Researcher: Which surface does this 77-residue minibinder cover on PhaP, the polyhydroxyalkanoic acid inclusion protein from Bacillaceae?

Target: MEGFKVTNKKETNKSIDVIDVFWDGWFNGFKTFYSSQDGLEQRTLQVFERQKDWINSSRAQISKLEENSKKLSSEWKSSMMNSSWNQQELGGKNLSDWVDQLEEISYTTQELAMSPGKASVEMLSKSQAHLEETYKNALEAQQQNRAEVLKACEDLINQLKQTQKGMLQSFELIAK

Starting binder: SEAIRALRDAAKYALKQIKLIRRLIKAVRRIQARSGGSEDDDALDEFEDELSDAERRLRRLERRAERLLASIEEALA

Computed backbone of the complex, before any changes:
């Protein structure tokens, strides 16, 4: 109902699409890295290249998310500074400080969200000499538990996507 | 005060996001810990150090988000 015809909804919907692309891409790359059993020795370099491509694409998408969030936040701060709400709520300086802190927290959180993928790529790059045997043995030893952990990771990622979308929608309501 | 409530909600979402990413990192470390058998593997040690550092930084970030949320909620009281 609300997703049909609002112009500001189009900008928010584009940001929502970027959220889905990022987390789906991250989880698919993560799952490929940790769940592949067949031909692991032959596929190790392909996994590295896919992870590098995923990290680079994810870095670009995170920058886009941050840019959109900063744009909405800046528009919101301008609206609050020019409205009568600002005069009733302590001149708006606390609001600007809170928005600035929230932006910094969100940006840092997004950067740290990339840490599992980056650390995995670095580990594989540095262990290349023994990678096939060590990696193969680890995956065989964890095959059953890996499926359970991957399911939990998927559930966490779905919750993260919904949380990020909710945050963007909260900013949209403020700007309106 | 509608704007302040929206900011409170956004801070709650950010805090939840931090907690979810911490849990995600723990899950990734769990998978890799069960693969390791060598304590002297430099690459595995660097992997654990990097994710441990990320978890520590996320804990500090969580406390910052909690203080931000508390400040906003105090203004609403």
């Amino acid at each position: 109902m609300e997703g049909f015809k609002v112009t500001n909804k189009k900008e928010t919907n584009k940001s929502i699409d970027v959220i889905d692309v990022f987390w789906d891409g991250w989880f698919n790359g993560f799952k490929t890295f940790y769940s592949s059993q067949d031909g692991l020795e032959q596929r190790t370099l392909q996994v590295f290249e896919r992870q590098k491509d995923w990290i680079n694409s994810s870095r670009a998408q995170i920058s886009k998310l941050e840019e959109n969030s900063k744009k909405l936040s800046s528009e919101w701060k301008s609206s609050m500074m020019n409205s009568s709400w600002n005069q009733q709520e302590l001149g708006g300086k606390n609001l600007s400080d809170w928005v600035d802190q929230l932006e910094e927290i969100s940006y840092t959180t997004q950067e740290l969200a990339m840490s599992p993928g980056k650390a995995s790529v670095e580990m594989l790059s540095k262990s290349q000499a023994h990678l096939e045997e060590t990696y193969k043995n680890a995956l065989e030893a964890q095959q059953q538990n890996r499926a359970e952990v991957l399911k939990a990771c998927e559930d966490l990622i779905n919750q993260l996507k919904q949380t990020q979308k909710g945050m963007l929608q909260s900013f949209e309501l403020i700007a309106k | 005060s509608e704007a302040i409530r929206a900011l409170r909600d956004a801070a709650k979402y950010a805090l939840k996001q931090i907690k979810l990413i911490r849990r995600l990192i723990k899950a990734v470390r769990r998978i890799q810990a069960r693969s390791g058998g060598s304590e002297d593997d430099d690459a595995l040690d660097e992997f654990e150090d990097e994710l441990s550092d990320a978890e520590r930084r996320l804990r500090r970030l969580e406390r910052r988000a909690e203080r931000l949320l508390a400040s906003i909620e105090e203004a609403l009281a």

Modeller: Mainly a helical, largely hydrophobic stretch from Trp98 to Lys126. Residues named here from 76 upward are the target's; 3–32 lie in the binder's first helix and 43–75 in its second. All structures and outcomes are computed, not measured.

Researcher: Do A27F, Q32Y and A54W compromise recognition of the target?

Modeller: Yes, predicted recognition suffers, and no reliable binding arrangement emerges. Ala54 grazes Leu112 and Ser115, so tryptophan may crowd them, but all three mutations add bulk.

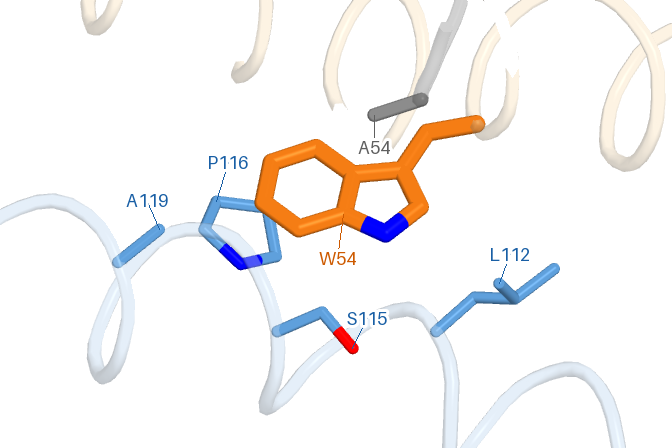
A54W is shown near Leu112 and Ser115, with the old side chain gray, the new orange and target residues blue. Dashes in these pictures mark polar contacts in a single prediction; only those that persist from model to model count as bonds in the text.

Researcher: True or false: with A14R and L51M, the binder binds less well.

Modeller: False; predicted binding improves, making this the parent sequence for subsequent mutants. The binder shifts, and Arg14 reaches beyond alanine to hydrogen-bond with Ser106. Met51 keeps leucine's contacts with Ser115 and Pro116 but loses Ala119. Either mutation could be responsible.

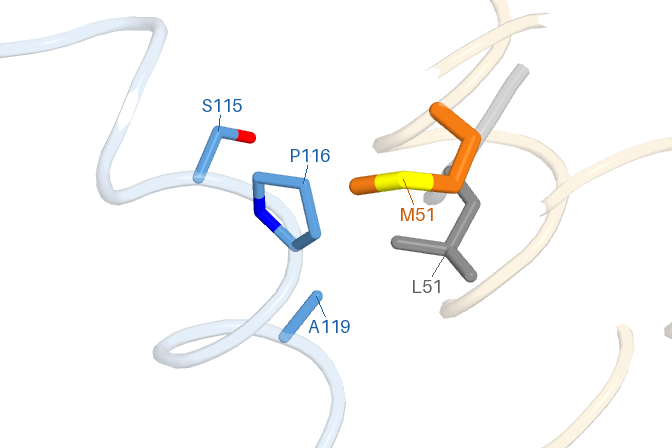
L51M is shown with Ser115, Pro116 and Ala119.

Researcher: The L7T, L61M mutant and its parent bind about equally. True or false?

Modeller: False; modelled binding is worse. Leu7 nestles among Trp76, Met80, Leu95, Trp98 and Val99, a hydrophobic cluster that small, polar threonine hardly reaches. Met61 also loses leucine's contact with Thr109.

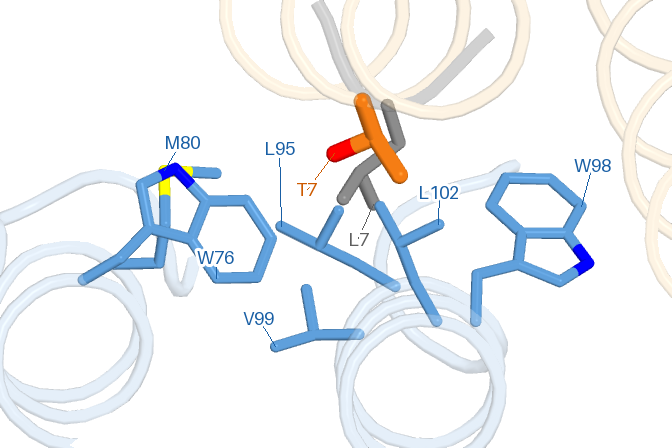
L7T is shown with Trp76, Leu95 and Trp98.

Researcher: Is combining E46R, E50S and L68I a gain or a loss?

Modeller: Seemingly neither, as predicted. Arg46 replaces a salt bridge to Lys126 with like charges, Ser50 only brushes Ala119, and Ile68 loses Trp98. New packing of Ala11 against Leu102 may compensate. The parent stays.

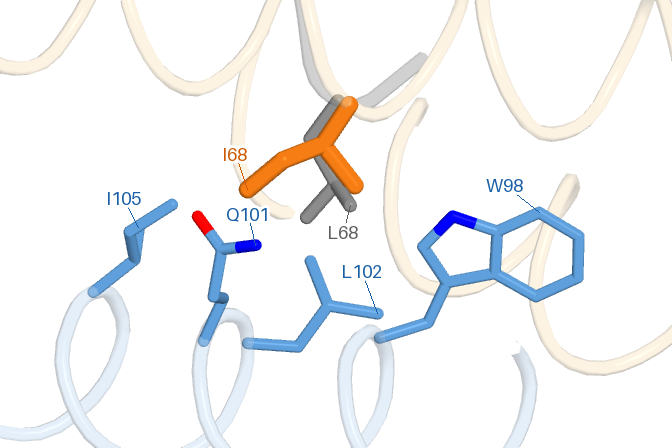
L68I is shown with Trp98, Gln101 and Leu102.

Researcher: True or false: M51N with R57I changes binding very little.

Modeller: False; computed binding deteriorates. Polar Asn51 abandons Ser115 and Pro116, while Ile57 keeps Leu112 but cannot form arginine's salt bridge with Glu111. Both losses may matter.

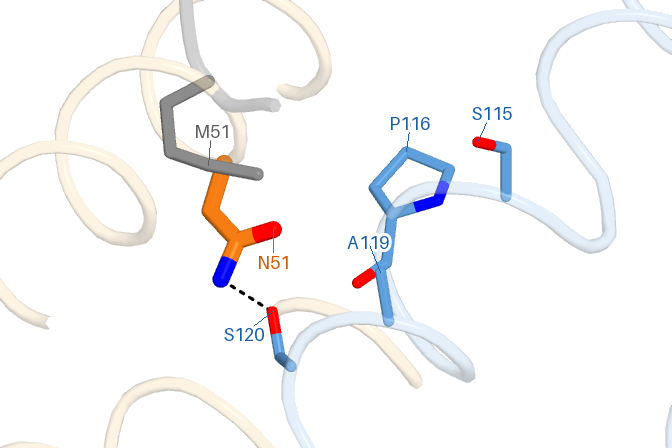
M51N is shown with Ser115 and Pro116.

Researcher: True or false: L7P, A11G and F47G would boost affinity.

Modeller: False; predicted affinity falls. Pro7 loses leucine's hydrophobic packing, Gly11 makes little contact, and Gly47 gives up phenylalanine's hold on Ala119, Ser120 and Met123. Proline and glycine may also destabilize the helices.

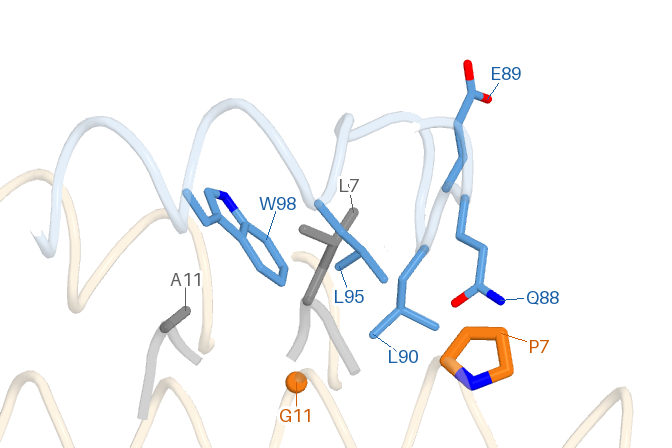
L7P and A11G are shown near Leu90 and Leu95, with the old binder overlaid on the new pose.

Researcher: Do R14Q, L44D and L68Q compromise recognition?

Modeller: Yes, severely, in the prediction. Asp44 largely loses leucine's contact with Met123, and Gln68 trades packing against Trp98 for a backbone hydrogen bond. Gln14 bonds to Leu102's backbone instead of Ser106. Polar groups probably substitute poorly for the two leucines.

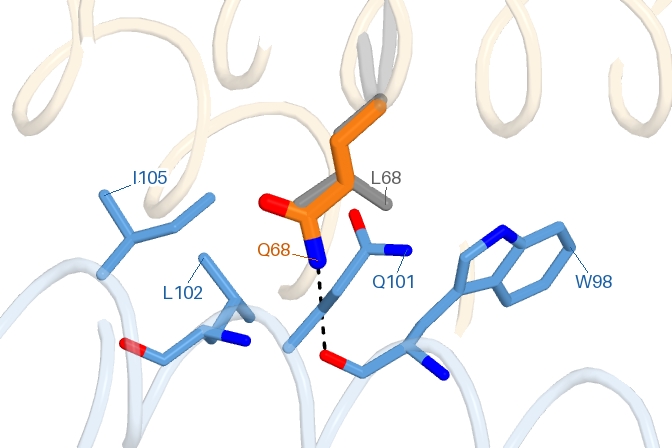
L68Q is shown near Trp98 and Leu102, with the old binder overlaid on the new pose.

Researcher: True or false: with R14L and A43H, binding falls short of the parent's.

Modeller: True, it is expected to bind less well. Leu14 touches Ser106 without hydrogen bonding, and His43 contacts Lys126 and Ser127 instead of Met123. The binder shifts and Leu7 loses Trp76, so the cost may be spread out.

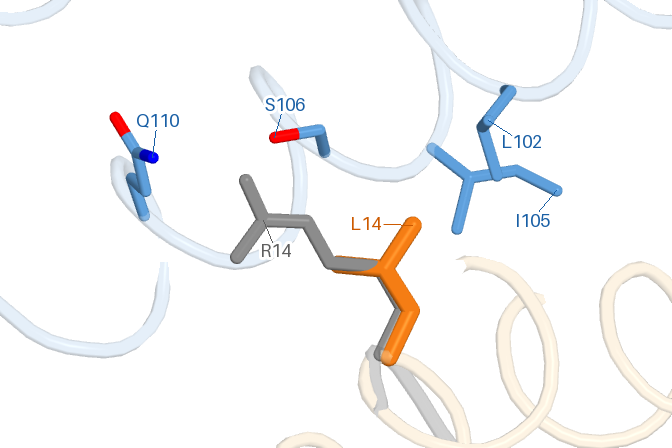
R14L is shown with Ile105 and Ser106.

Researcher: The Q32N, E46I mutant binds about as well as its parent. True or false?

Modeller: False; predicted binding is far worse, with no dependable placement. Isoleucine cannot keep Glu46's salt bridge to Lys126, and Gln32 only skims Met123 in the parent. Those contacts hardly explain so large a drop.

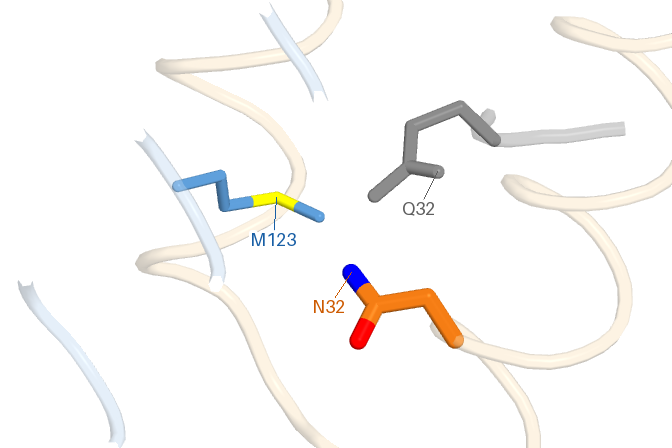
Q32N is shown near Met123, overlaid on the parent's pose.

Researcher: Would you call Q17I with L68F a gain or a loss?

Modeller: Seemingly a large loss, with the modelled placement uncertain. Gln17 scarcely meets Thr109, whereas Leu68 fits against Trp98, Gln101 and Leu102, where a rigid ring might be too bulky.

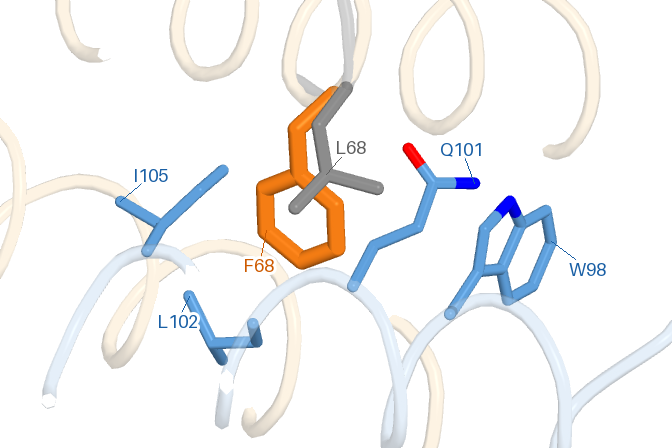
L68F is shown near Trp98 and Leu102, overlaid on the parent's pose.

Researcher: True or false: E46W, A54S and I72Y change binding very little.

Modeller: False; computed binding deteriorates sharply. The Lys126 salt bridge becomes impossible, and tyrosine may disturb Ile72's fit against Trp98. Without a trustworthy structure, the cause remains open.

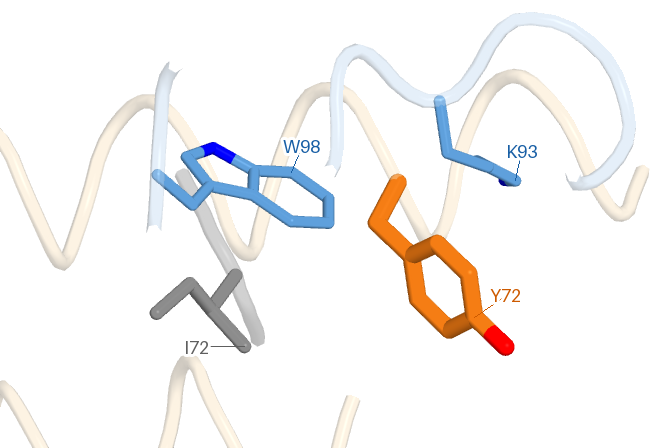
I72Y is shown near Lys93 and Trp98, overlaid on the parent's pose.

Researcher: True or false: A3I with A6Y would raise affinity.

Modeller: True, predicted affinity rises, and this becomes the parent sequence. Neither alanine holds a consistent contact, but Ile3 reaches Met80 and Trp85, while Tyr6 lies against Met80 and hydrogen-bonds to Trp76. Covering more of this hydrophobic patch probably outweighs Leu7 losing Met80.

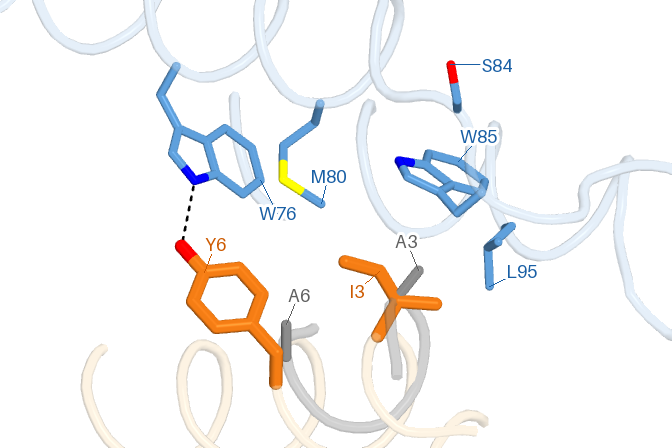
A3I and A6Y are shown with Trp76, Met80 and Trp85.

Researcher: Do I21V and E46I compromise recognition?

Modeller: No, predicted recognition is about unchanged, and the parent stays. Val21 keeps Ala113 but loses Thr109, and Ile46 touches Lys126 without a salt bridge. That bridge seems dispensable here, which casts some suspicion on Q32N in the earlier pairing.

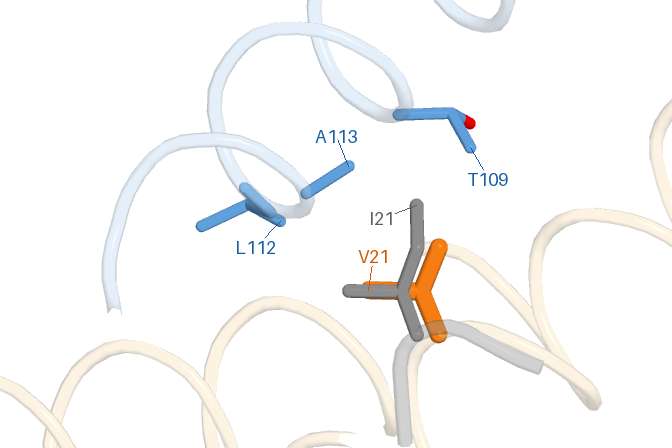
I21V is shown with Thr109 and Ala113.

Researcher: True or false: with L61M and A75P, the binder no longer binds as well.

Modeller: True; modelled binding is far worse, with no convincing complex. In the parent, Leu61 rests against Ile105, Thr108 and Thr109, and Ala75 against Trp98. Proline may distort the helix end, though L61M has now featured in two losses.

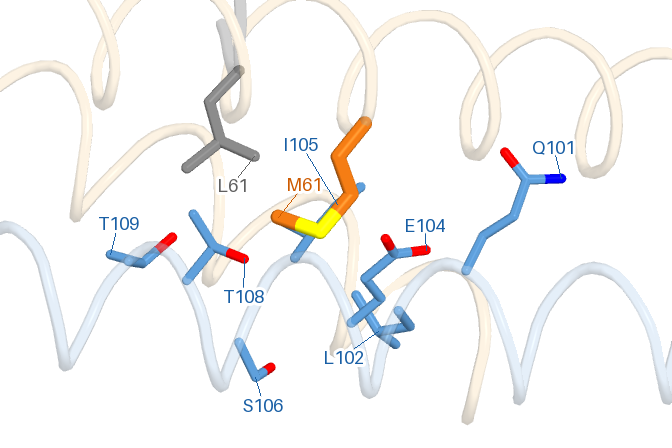
L61M is shown near Ile105 and Thr109, overlaid on the parent's pose.

Researcher: The R14Q, I21L, M51Y mutant and its parent bind about equally. True or false?

Modeller: False; it is predicted to bind far worse. Tyr51 leaves Ser115 and Pro116 to hydrogen-bond with Ser120, Leu21 loses Thr109, and Gln14 bonds to Thr109 as well as Ser106. The extra hydrogen bonds apparently cannot offset the lost packing.

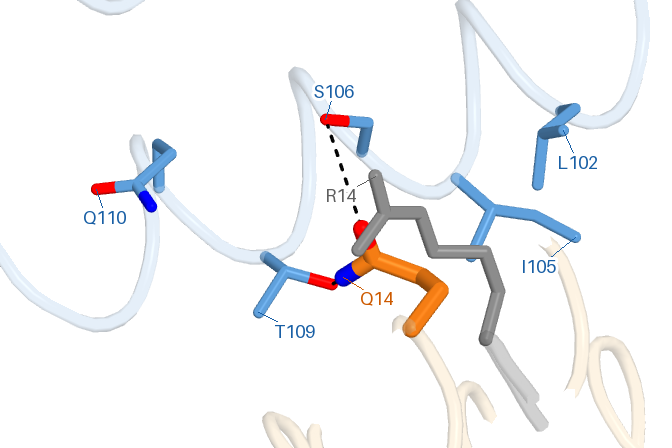
R14Q is shown with Ser106 and Thr109.

Researcher: Is combining I21V, L24R and D53E a gain or a loss?

Modeller: Seemingly a gain in predicted binding, so this becomes the parent sequence. Val21 keeps only Ala113, and positions 24 and 53 have no lasting contact before or after. Leu7 gains Leu102, and Arg14 gains Ile105 while moving its hydrogen bond to Leu102's backbone. Similar packing accompanies the neutral I21V, E46I mutant, so the contacts leave the gain largely unexplained.

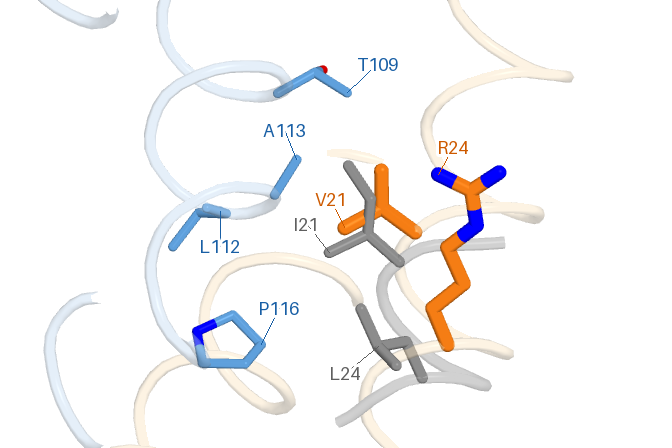
I21V and L24R are shown with Thr109, Ala113 and Pro116.

Researcher: True or false: A43L with L68V changes binding very little.

Modeller: True, as computed, so the parent stays. Larger Leu43 adds Ser127, while shorter Val68 loses Trp98 but keeps Gln101 and Leu102. The effects may cancel.

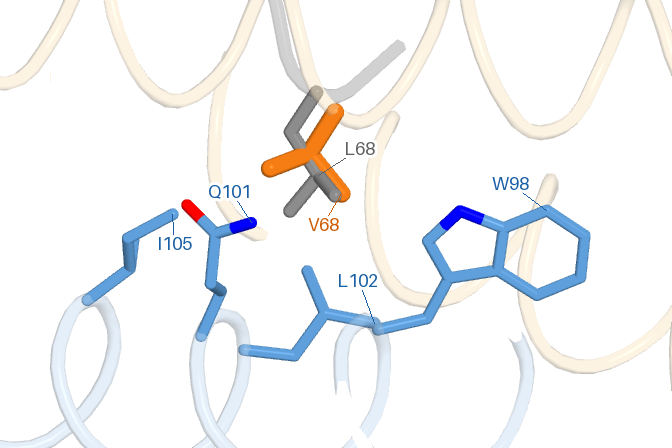
L68V is shown with Trp98, Gln101 and Leu102.

Researcher: True or false: Q17R with E50A would boost affinity.

Modeller: False; expected affinity stays level, and neither is kept. Arg17 lies closer against Thr109 and hydrogen-bonds to Gln110, perhaps balancing Ala50's reduced contact with Ala119.

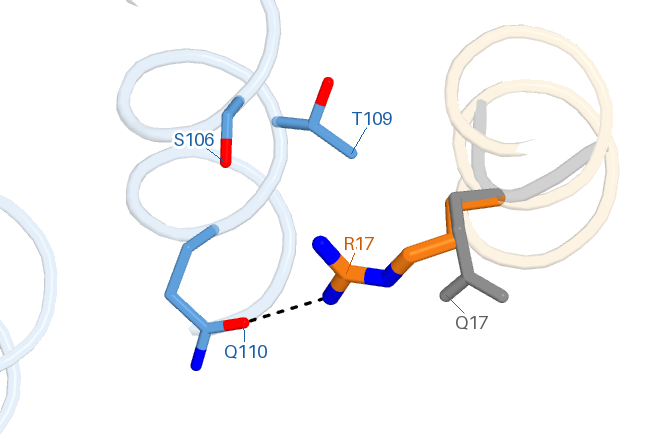
Q17R is shown with Thr109 and Gln110.

Researcher: Which design is best overall?

Modeller: The one carrying A3I, A6Y, A14R, I21V, L24R, L51M and D53E, predicted to bind far better than the start, with a confidently modelled interface: SEIIRYLRDAAKYRLKQIKLVRRRIKAVRRIQARSGGSEDDDALDEFEDEMSEAERRLRRLERRAERLLASIEEALA

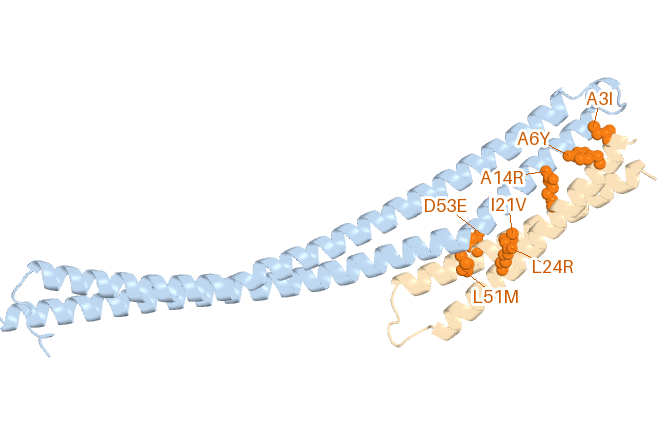
The final complex shows the target in pale blue, the binder in pale orange and mutated side chains as orange spheres.

Researcher: What does this target want from a binder?

Modeller: The predictions favor hydrophobic coverage along both binder helices. Ile3, Tyr6 and Leu7 cover the patch around Trp76, Met80 and Leu95, while Arg14 offers reach and a hydrogen bond near Leu102 and Ser106. The second helix supplies aromatic Phe47 and aliphatic Leu44 at Met123, flexible Met51 at Pro116, Leu61 at Ile105, and Leu68 and Ile72 at Trp98. Position 68 appears to tolerate other branched aliphatic side chains. Arg57 pairs with Glu111, whereas Glu46's salt bridge seems optional.

They disfavor helical proline or glycine, polar replacements at 7, 44, 51 and 68, and possibly methionine at 61 or aromatic bulk at 54, 68 and 72. Because every mutant combines mutations, these individual preferences remain inferences.